The target was prephenate dehydrogenase from Pseudomonadota, possibly a single domain of it: MHDSVIDRLNDTLKELYHQAIDADKKLAALRAKGQAKFSAVLREDSDFITHADHFMPYVAELAEELELLSSSSEAEYQALLTRMVHKIQLLATTLGQFMRLD

The starting binder was an antibody Fv, numbered sequentially along each chain: VH: EVQLVQSGAEVKEPGSSVKVSCKASGGSLSDYAFSWVRQAPGQGLEWMGVIIPIRGITNYAQKFQGRVTITADESTTTVYMELSSLRSDDTALYYCARQDYLGGPRFAFFVPFDPWGQGTLVTVSS VL: AIRMTQSPSSLSASVGDRVTITCRASQSIKNDLNWYQQKPGKAPKVLIYGAKYLQSGVPSRFSGSGSGTDFTLTISRLQPEDFATYYCQQTRKLPLSFGGGTKVEIK

Backbone model:
């Protein structure tokens, strides 16, 4: 019975979605001025499969993983949950740091 | 700016079918979900169903199950809604609406409808 | 299916008035509620998502509040361009559903 954990993760992802909208608008504005040239917003050695030049694709990966977590076997659940929480923490931290940049 | 452009108004006989098209100007359908919503004259908005083209997933409101088919054609970036066995109370304005698809059905539901097509009036003669 | 009850069905108000529109869900939808504006002859336009988040480009006089089953859309200083019908939409469960609408008429 994992419904409450899944619901809390889903609510967290909705917050990250909102933050990614704002962050991706800031990125677009910086790129229009030639002030952001990087090809990926997270390092290649992260646990994300996605390597994208804006934040929303990373939220999308987590949304897909939430569906996988909700249908996982009991044996797989804890490992998937642990990895997903670490990815959420990394993305949330990176979004926060990015939004504080001048 | 992305636009959804729908096919023109149609007048149909009872018992026939209508197929309404919705062309997305943004190139690819694969990052999006598309819903169909209808509005009978003087009435509110009624959700009919959704397609997630990259997954080939559809879901229909129970009221329309068995009469509605929603499809997508990536090569023309067009989504279709076909409603069969038409009757007079199917007279309505039919909208397509887009949602960002975020990798799972939970987020297709959360994301608001933006943009909407201009609407297609389907009139079923009495 | 989750029923959405919207009230009032219509109202008249003067420019500058504070207008509130309410929406009630038949079961908890947490914060999974959107608000749309529809002007005559036009497609609906999203104003608020996630009960309280203002869509980009929407004037700040629009605000949303509530959670669980009871939600409110507020227009703090009604403008002539706000003459429209407003709809709530729950996004918690399929089938998605809309409230019956609130027509706002400006005196």

The site was a helical surface where the target's Leu13, Tyr17, Ala60 and Ala63 lay among charged residues, including Asp7, Asp11, Lys14, Glu64 and Glu67. Heavy-chain CDR-H3 covered the nonpolar part, while the light chain ran from Asp7 to Ile21. Nothing was measured in the laboratory; all structures and outcomes were computed.

The first mutant changed heavy-chain Gly104 to Ser in CDR-H3, and its engagement with the target likely intensified. Glycine had only grazed the target's Ala63, Glu64 and Glu67. Serine rested against Ala63 and Glu67 and hydrogen-bonded to the latter, suggesting that a small hydroxyl suited this acidic edge. Although heavy-chain Arg55 lost its salt bridge to the target's Glu64, this mutant became the working design.

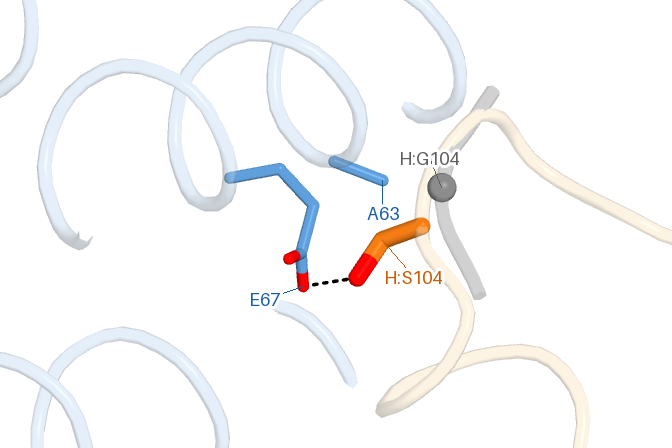
Heavy-chain Gly104 to Ser, with the old residue in gray, the new in orange and the target's Ala63 and Glu67 in blue. The close-ups each come from a single predicted structure, whose polar contacts are dashed; the text counts only contacts that most of the models share.

According to the prediction, light-chain Asp32 to His in CDR-L1 made the binder far worse at holding the target. Aspartate had formed a salt bridge with the target's Lys14, despite lying near the like-charged Asp11. Histidine hydrogen-bonded to Asp11 but merely leaned on Lys14, and light-chain Arg92 lost its bridge to Asp11. The ion pairs were probably worth more than relief from repulsion, and Asp32 stayed.

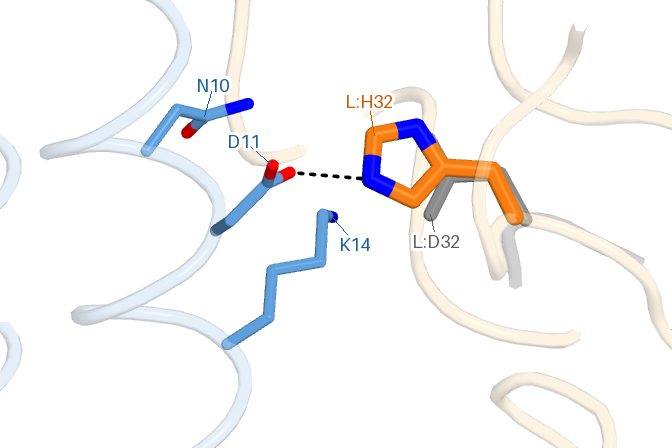
Light-chain Asp32 to His beside the target's Asn10, Asp11 and Lys14.

Heavy-chain Gly103 to Lys and Ser104 to His, together with light-chain Lys30 to Arg in CDR-L1, gave much weaker computed binding. No reliable complex emerged, so the new contacts were unknown. The replacements added bulk beside the target's Ala63 and Glu67 and altered the partner of its Asp11, but none could be blamed individually. All were dropped.

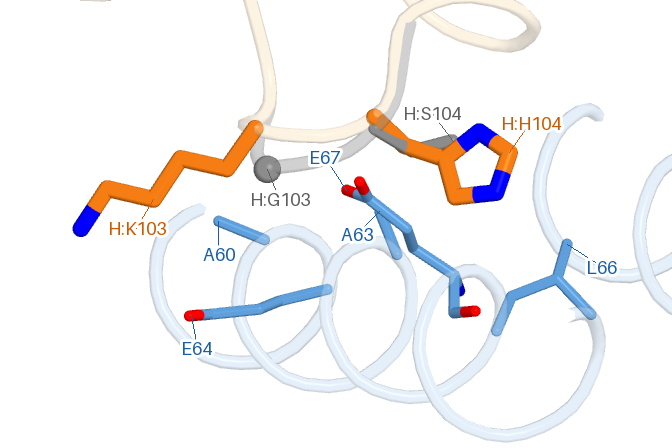
Heavy-chain Gly103 to Lys and Ser104 to His near the target's Ala60, Ala63, Glu64 and Glu67.

Engineered into the working design, heavy-chain Phe107 to Trp with light-chain Tyr49 to Ile and Tyr53 to Val loosened predicted binding. In CDR-H3, tryptophan kept the phenylalanine's contacts and added the target's Val59 and a hydrogen bond to Asn10. The smaller light-chain residues, however, gave up the tyrosines' hydrogen bonds to the target's His18 and Glu15: framework Ile49 touched Ile21, and Val53 hardly reached the surface. Those losses may have outweighed the additions, and the set was discarded.

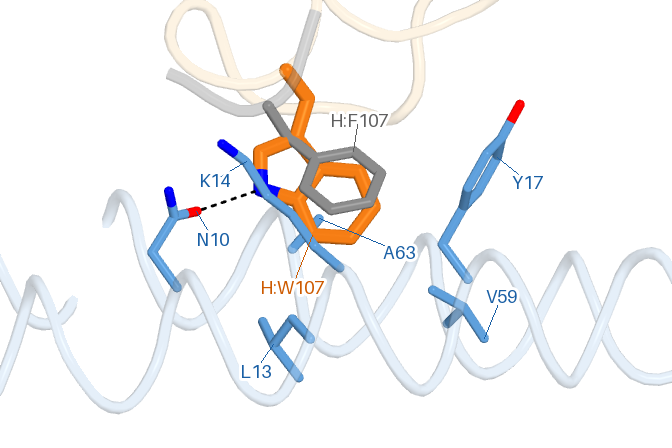
Heavy-chain Phe107 to Trp among the target's Asn10, Leu13, Lys14, Tyr17, Val59 and Ala63.

With light-chain Tyr53 to Trp in CDR-L2, engagement likely strengthened. Tyrosine had hydrogen-bonded to the target's Glu15 and lain against His18. The indole gave up that bond but spread across Lys14, Glu15 and His18, so broad coverage appeared more valuable here than the hydroxyl. Trp53 joined the working design.

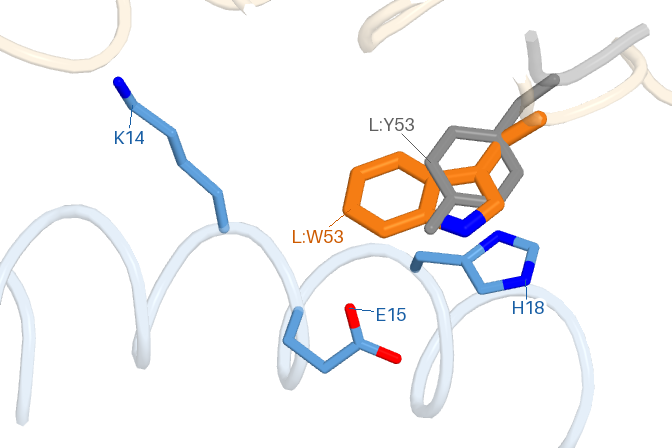
Light-chain Tyr53 to Trp against the target's Lys14, Glu15 and His18.

The prediction for heavy-chain Ser104 to Asp and Phe107 to Tyr, plus light-chain Trp53 to Phe, was a far poorer hold on the target. The mutant could not be placed with confidence. It had put an acid where serine met the target's Glu67, added a hydroxyl to the ring beside Leu13 and shrunk the ring over His18. These effects could not be separated, and nothing was kept.

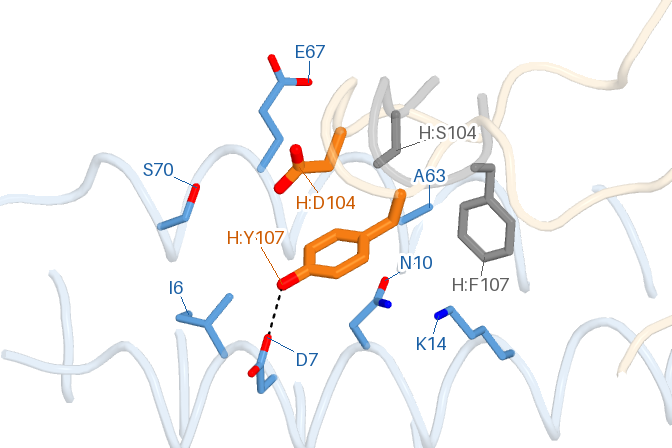
Heavy-chain Ser104 to Asp and Phe107 to Tyr, with target residues including Asn10, Lys14, Ala63 and Glu67.

Computed binding for heavy-chain Ser104 to Lys was much weaker. Lysine might seem a natural partner for the target's Glu64 and Glu67, yet it lay along them without forming a salt bridge. Serine's hydrogen bond and Ala63 contact disappeared, and heavy-chain Pro105 left Glu67. Fit seemed to matter more than opposite charge, and serine remained.

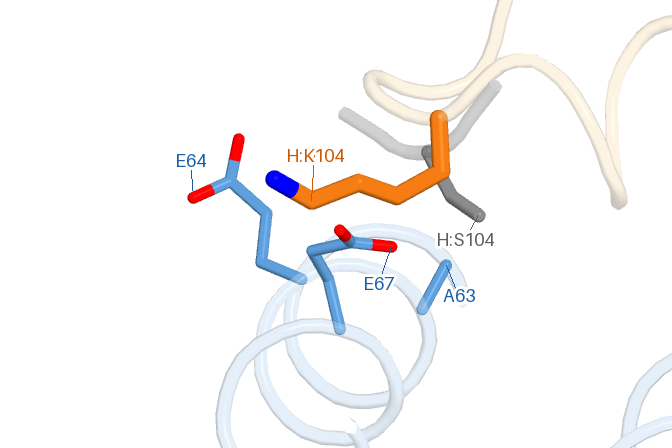
Heavy-chain Ser104 to Lys beside the target's Ala63, Glu64 and Glu67.

Introducing heavy-chain Asp100 to Tyr with light-chain Lys30 to Tyr and Trp53 to Asn sharply loosened predicted binding. The modelled complex was too uncertain to interpret. The mutant enlarged a CDR-H3 residue near the target's Tyr17, removed the charge paired with Asp11 and stripped the aromatic cover from His18. Any of these could have contributed, and all were abandoned.

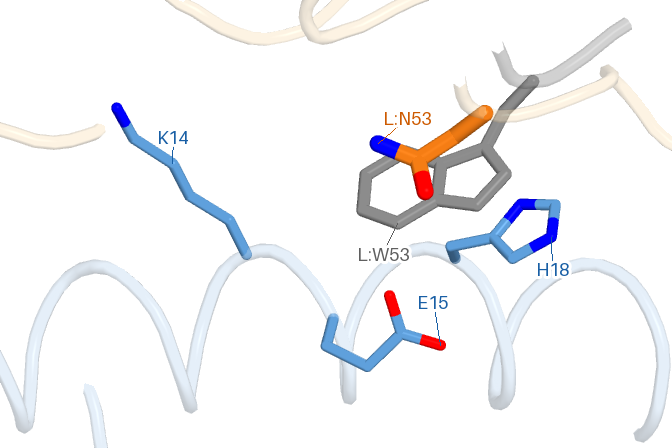
Light-chain Trp53 to Asn by the target's Lys14, Glu15 and His18.

Changing heavy-chain Phe110 to Asp in CDR-H3 likely made engagement fade severely. The ring had rested on the target's Lys14 and Tyr17, and no dependable arrangement was found without it. Presumably this spot needed a broad nonpolar face, which a short carboxylate could not supply even with a lysine nearby. The replacement was rejected.

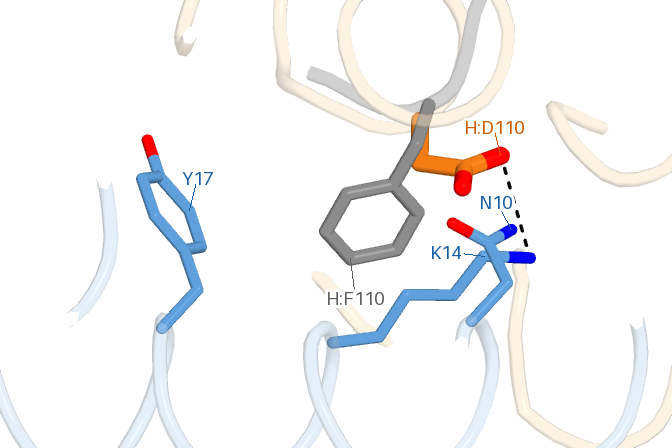
Heavy-chain Phe110 to Asp near the target's Asn10, Lys14 and Tyr17.

Heavy-chain Pro105 to Ile and Phe110 to Trp, with light-chain Ser56 to Leu, were predicted to improve the binder's hold. Ile105 kept proline's contact with the target's Glu67 and added a backbone hydrogen bond, plausibly through the amide hydrogen that proline lacks. Trp110 still covered the target's Lys14 and Tyr17. In CDR-L2, Leu56 traded serine's hydrogen bond to the target's Lys25 for nonpolar contact with Ile21 and Lys25. The credit could not be divided, and all three entered the working design.

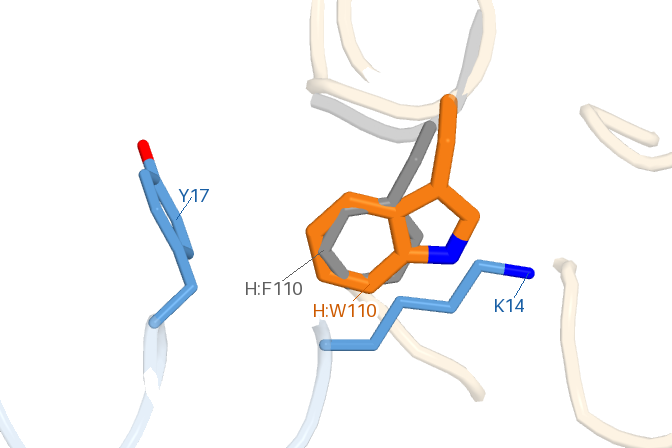
Heavy-chain Phe110 to Trp against the target's Lys14 and Tyr17.

For heavy-chain Ser104 to Asp on its own, computed binding was far weaker. Serine's Ala63 contact and hydrogen bond to the target's Glu67 gave way to a glancing approach to Leu66 and Glu67, probably because the two carboxylates repelled. Light-chain Trp53 and Leu56 also lost contact with the target's Lys14 and Ile21, respectively. Serine was retained.

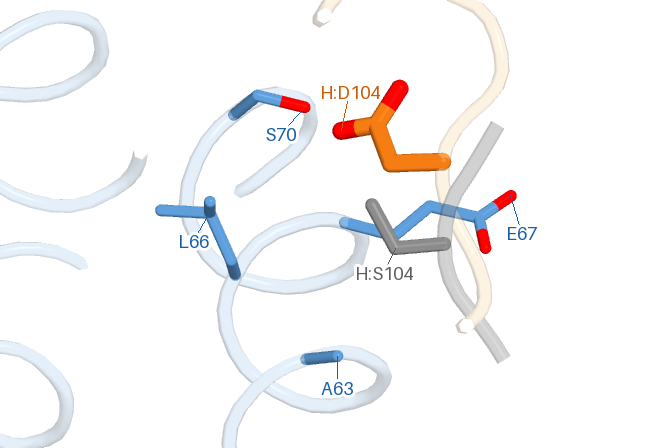
Heavy-chain Ser104 to Asp near the target's Ala63, Leu66, Glu67 and Ser70.

Built into the working design, heavy-chain Gly103 to Phe and Ser104 to Asp with light-chain Tyr49 to Lys greatly loosened predicted binding. No trustworthy complex resulted. Tyr49 had lain against the target's Tyr17 and hydrogen-bonded to His18, but since Asp104 was already harmful alone, little could be learned about the other replacements. None was carried forward.

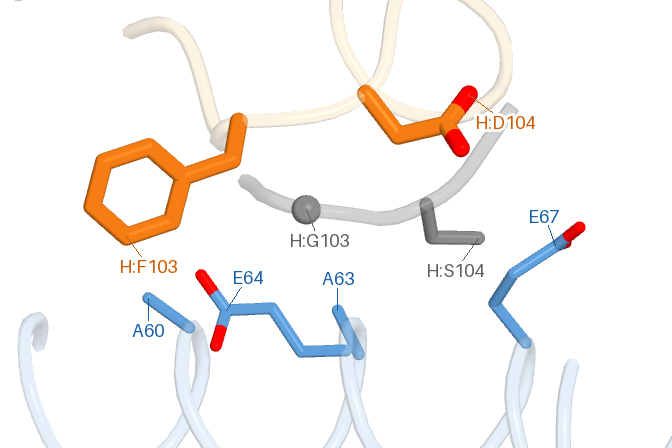
Heavy-chain Gly103 to Phe and Ser104 to Asp by the target's Ala60, Ala63, Glu64 and Glu67.

In the heavy-chain Gly103 to Ile mutant, engagement likely fell steeply. Glycine had skimmed the target's Ala63, Glu64 and Glu67, whereas isoleucine found no lasting partner. Heavy-chain Phe107 also shifted from the target's Leu13, Lys14 and Tyr17 to Leu66. The loop may have depended on glycine's compactness or backbone freedom, and Gly103 stayed.

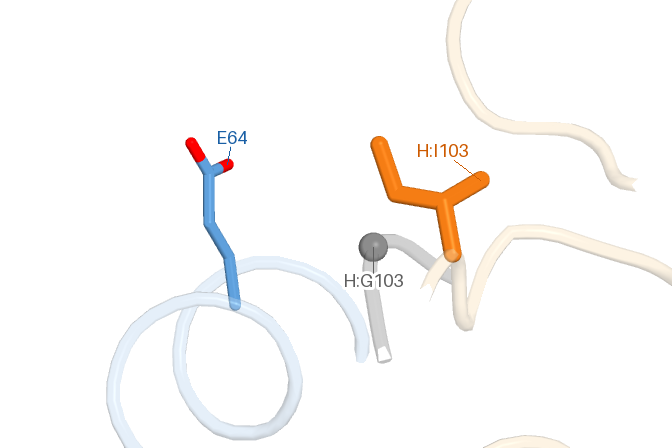
Heavy-chain Gly103 to Ile near the target's Glu64.

By prediction, heavy-chain Leu102 to Gly left the binder much less able to hold the target. This CDR-H3 leucine had spanned the target's Tyr17 and Ala60, and without it the binder's placement became uncertain. Removing the side chain probably emptied a hydrophobic contact and slackened the loop. The working design was unchanged.

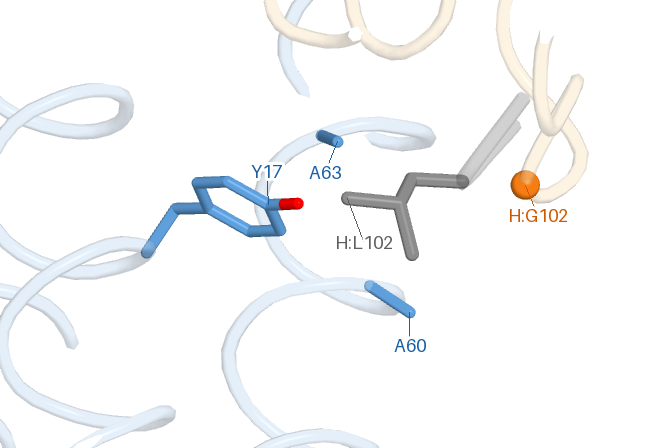
Heavy-chain Leu102 to Gly by the target's Tyr17, Ala60 and Ala63.

Heavy-chain Phe107 to Tyr alone produced far weaker computed binding. The ring left the target's Leu13, Lys14 and Tyr17 for Ile6, Leu66, Glu67 and Ser70, forming hydrogen bonds to Ser70 and, through the backbone, Asn10. Heavy-chain Arg106 and Trp110 gained hydrogen bonds too. The hydroxyl was perhaps poorly tolerated in the original niche, and the new contacts apparently did not compensate. Phenylalanine was kept.

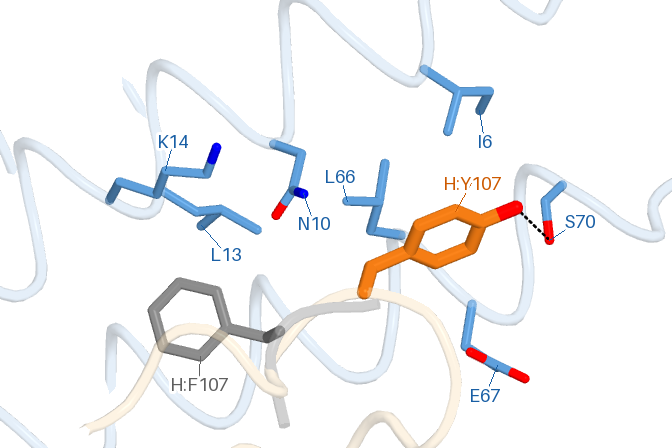
Heavy-chain Phe107 to Tyr, with target residues including Ile6, Leu13, Lys14, Leu66 and Ser70.

Placed in the working design, heavy-chain Leu102 to His substantially loosened predicted binding. Histidine still touched the target's Ala60 but not Tyr17. Heavy-chain Asp100 lost its hydrogen bond to Tyr17, and both heavy-chain Phe107 and light-chain Trp53 left the target's Lys14. A flat, polar ring seemed a poor substitute for an aliphatic chain here, and leucine remained.

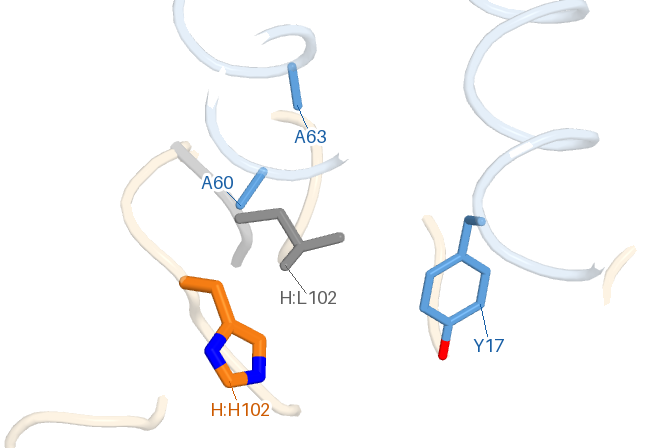
Heavy-chain Leu102 to His beside the target's Tyr17, Ala60 and Ala63.

The best design overall carried heavy-chain Ser104, Ile105 and Trp110 with light-chain Trp53 and Leu56. Its interface was modelled confidently, and it was predicted to bind far better than the starting antibody.

Its sequence was: VH: EVQLVQSGAEVKEPGSSVKVSCKASGGSLSDYAFSWVRQAPGQGLEWMGVIIPIRGITNYAQKFQGRVTITADESTTTVYMELSSLRSDDTALYYCARQDYLGSIRFAFWVPFDPWGQGTLVTVSS VL: AIRMTQSPSSLSASVGDRVTITCRASQSIKNDLNWYQQKPGKAPKVLIYGAKWLQLGVPSRFSGSGSGTDFTLTISRLQPEDFATYYCQQTRKLPLSFGGGTKVEIK

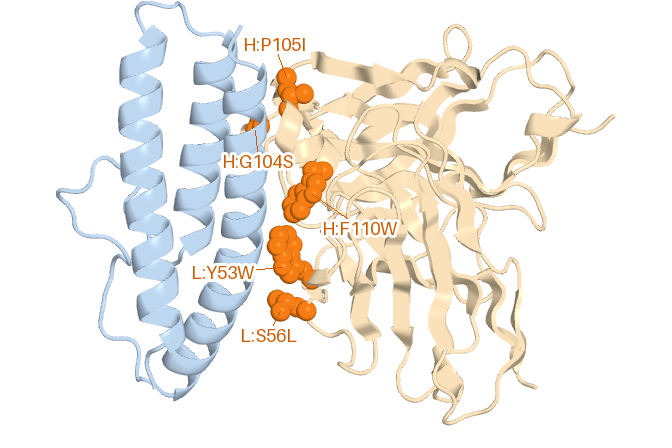
The final complex, with the target in pale blue, the binder in pale orange and side chains that differ from the start as orange spheres.

The predictions favored a nonpolar core over the target's Leu13, Lys14, Tyr17 and Ala60, supplied by heavy-chain Leu102, Phe107 and a large aromatic at 110. Beside the target's Ala63 and Glu67, they favored heavy-chain glycine at 103 and a small, neutral hydrogen-bond donor at 104. They also preferred a broad ring at light-chain 53 over the target's Glu15 and His18, and an acid at light-chain 32 facing Lys14.

Other features accompanied the best design without being tested singly. Heavy-chain Ile105 offered a backbone bond to the target's Glu67, light-chain Lys30 and Arg92 paired with Asp7 and Asp11, and light-chain Tyr49 and Leu56 covered the stretch from Tyr17 to Lys25. The changes to avoid, on these predictions, were bulk at heavy-chain 103, either charge at 104, polar substitutes in the core, and new hydrogen bonds gained at the expense of the Tyr17 contacts or the Lys14 salt bridge.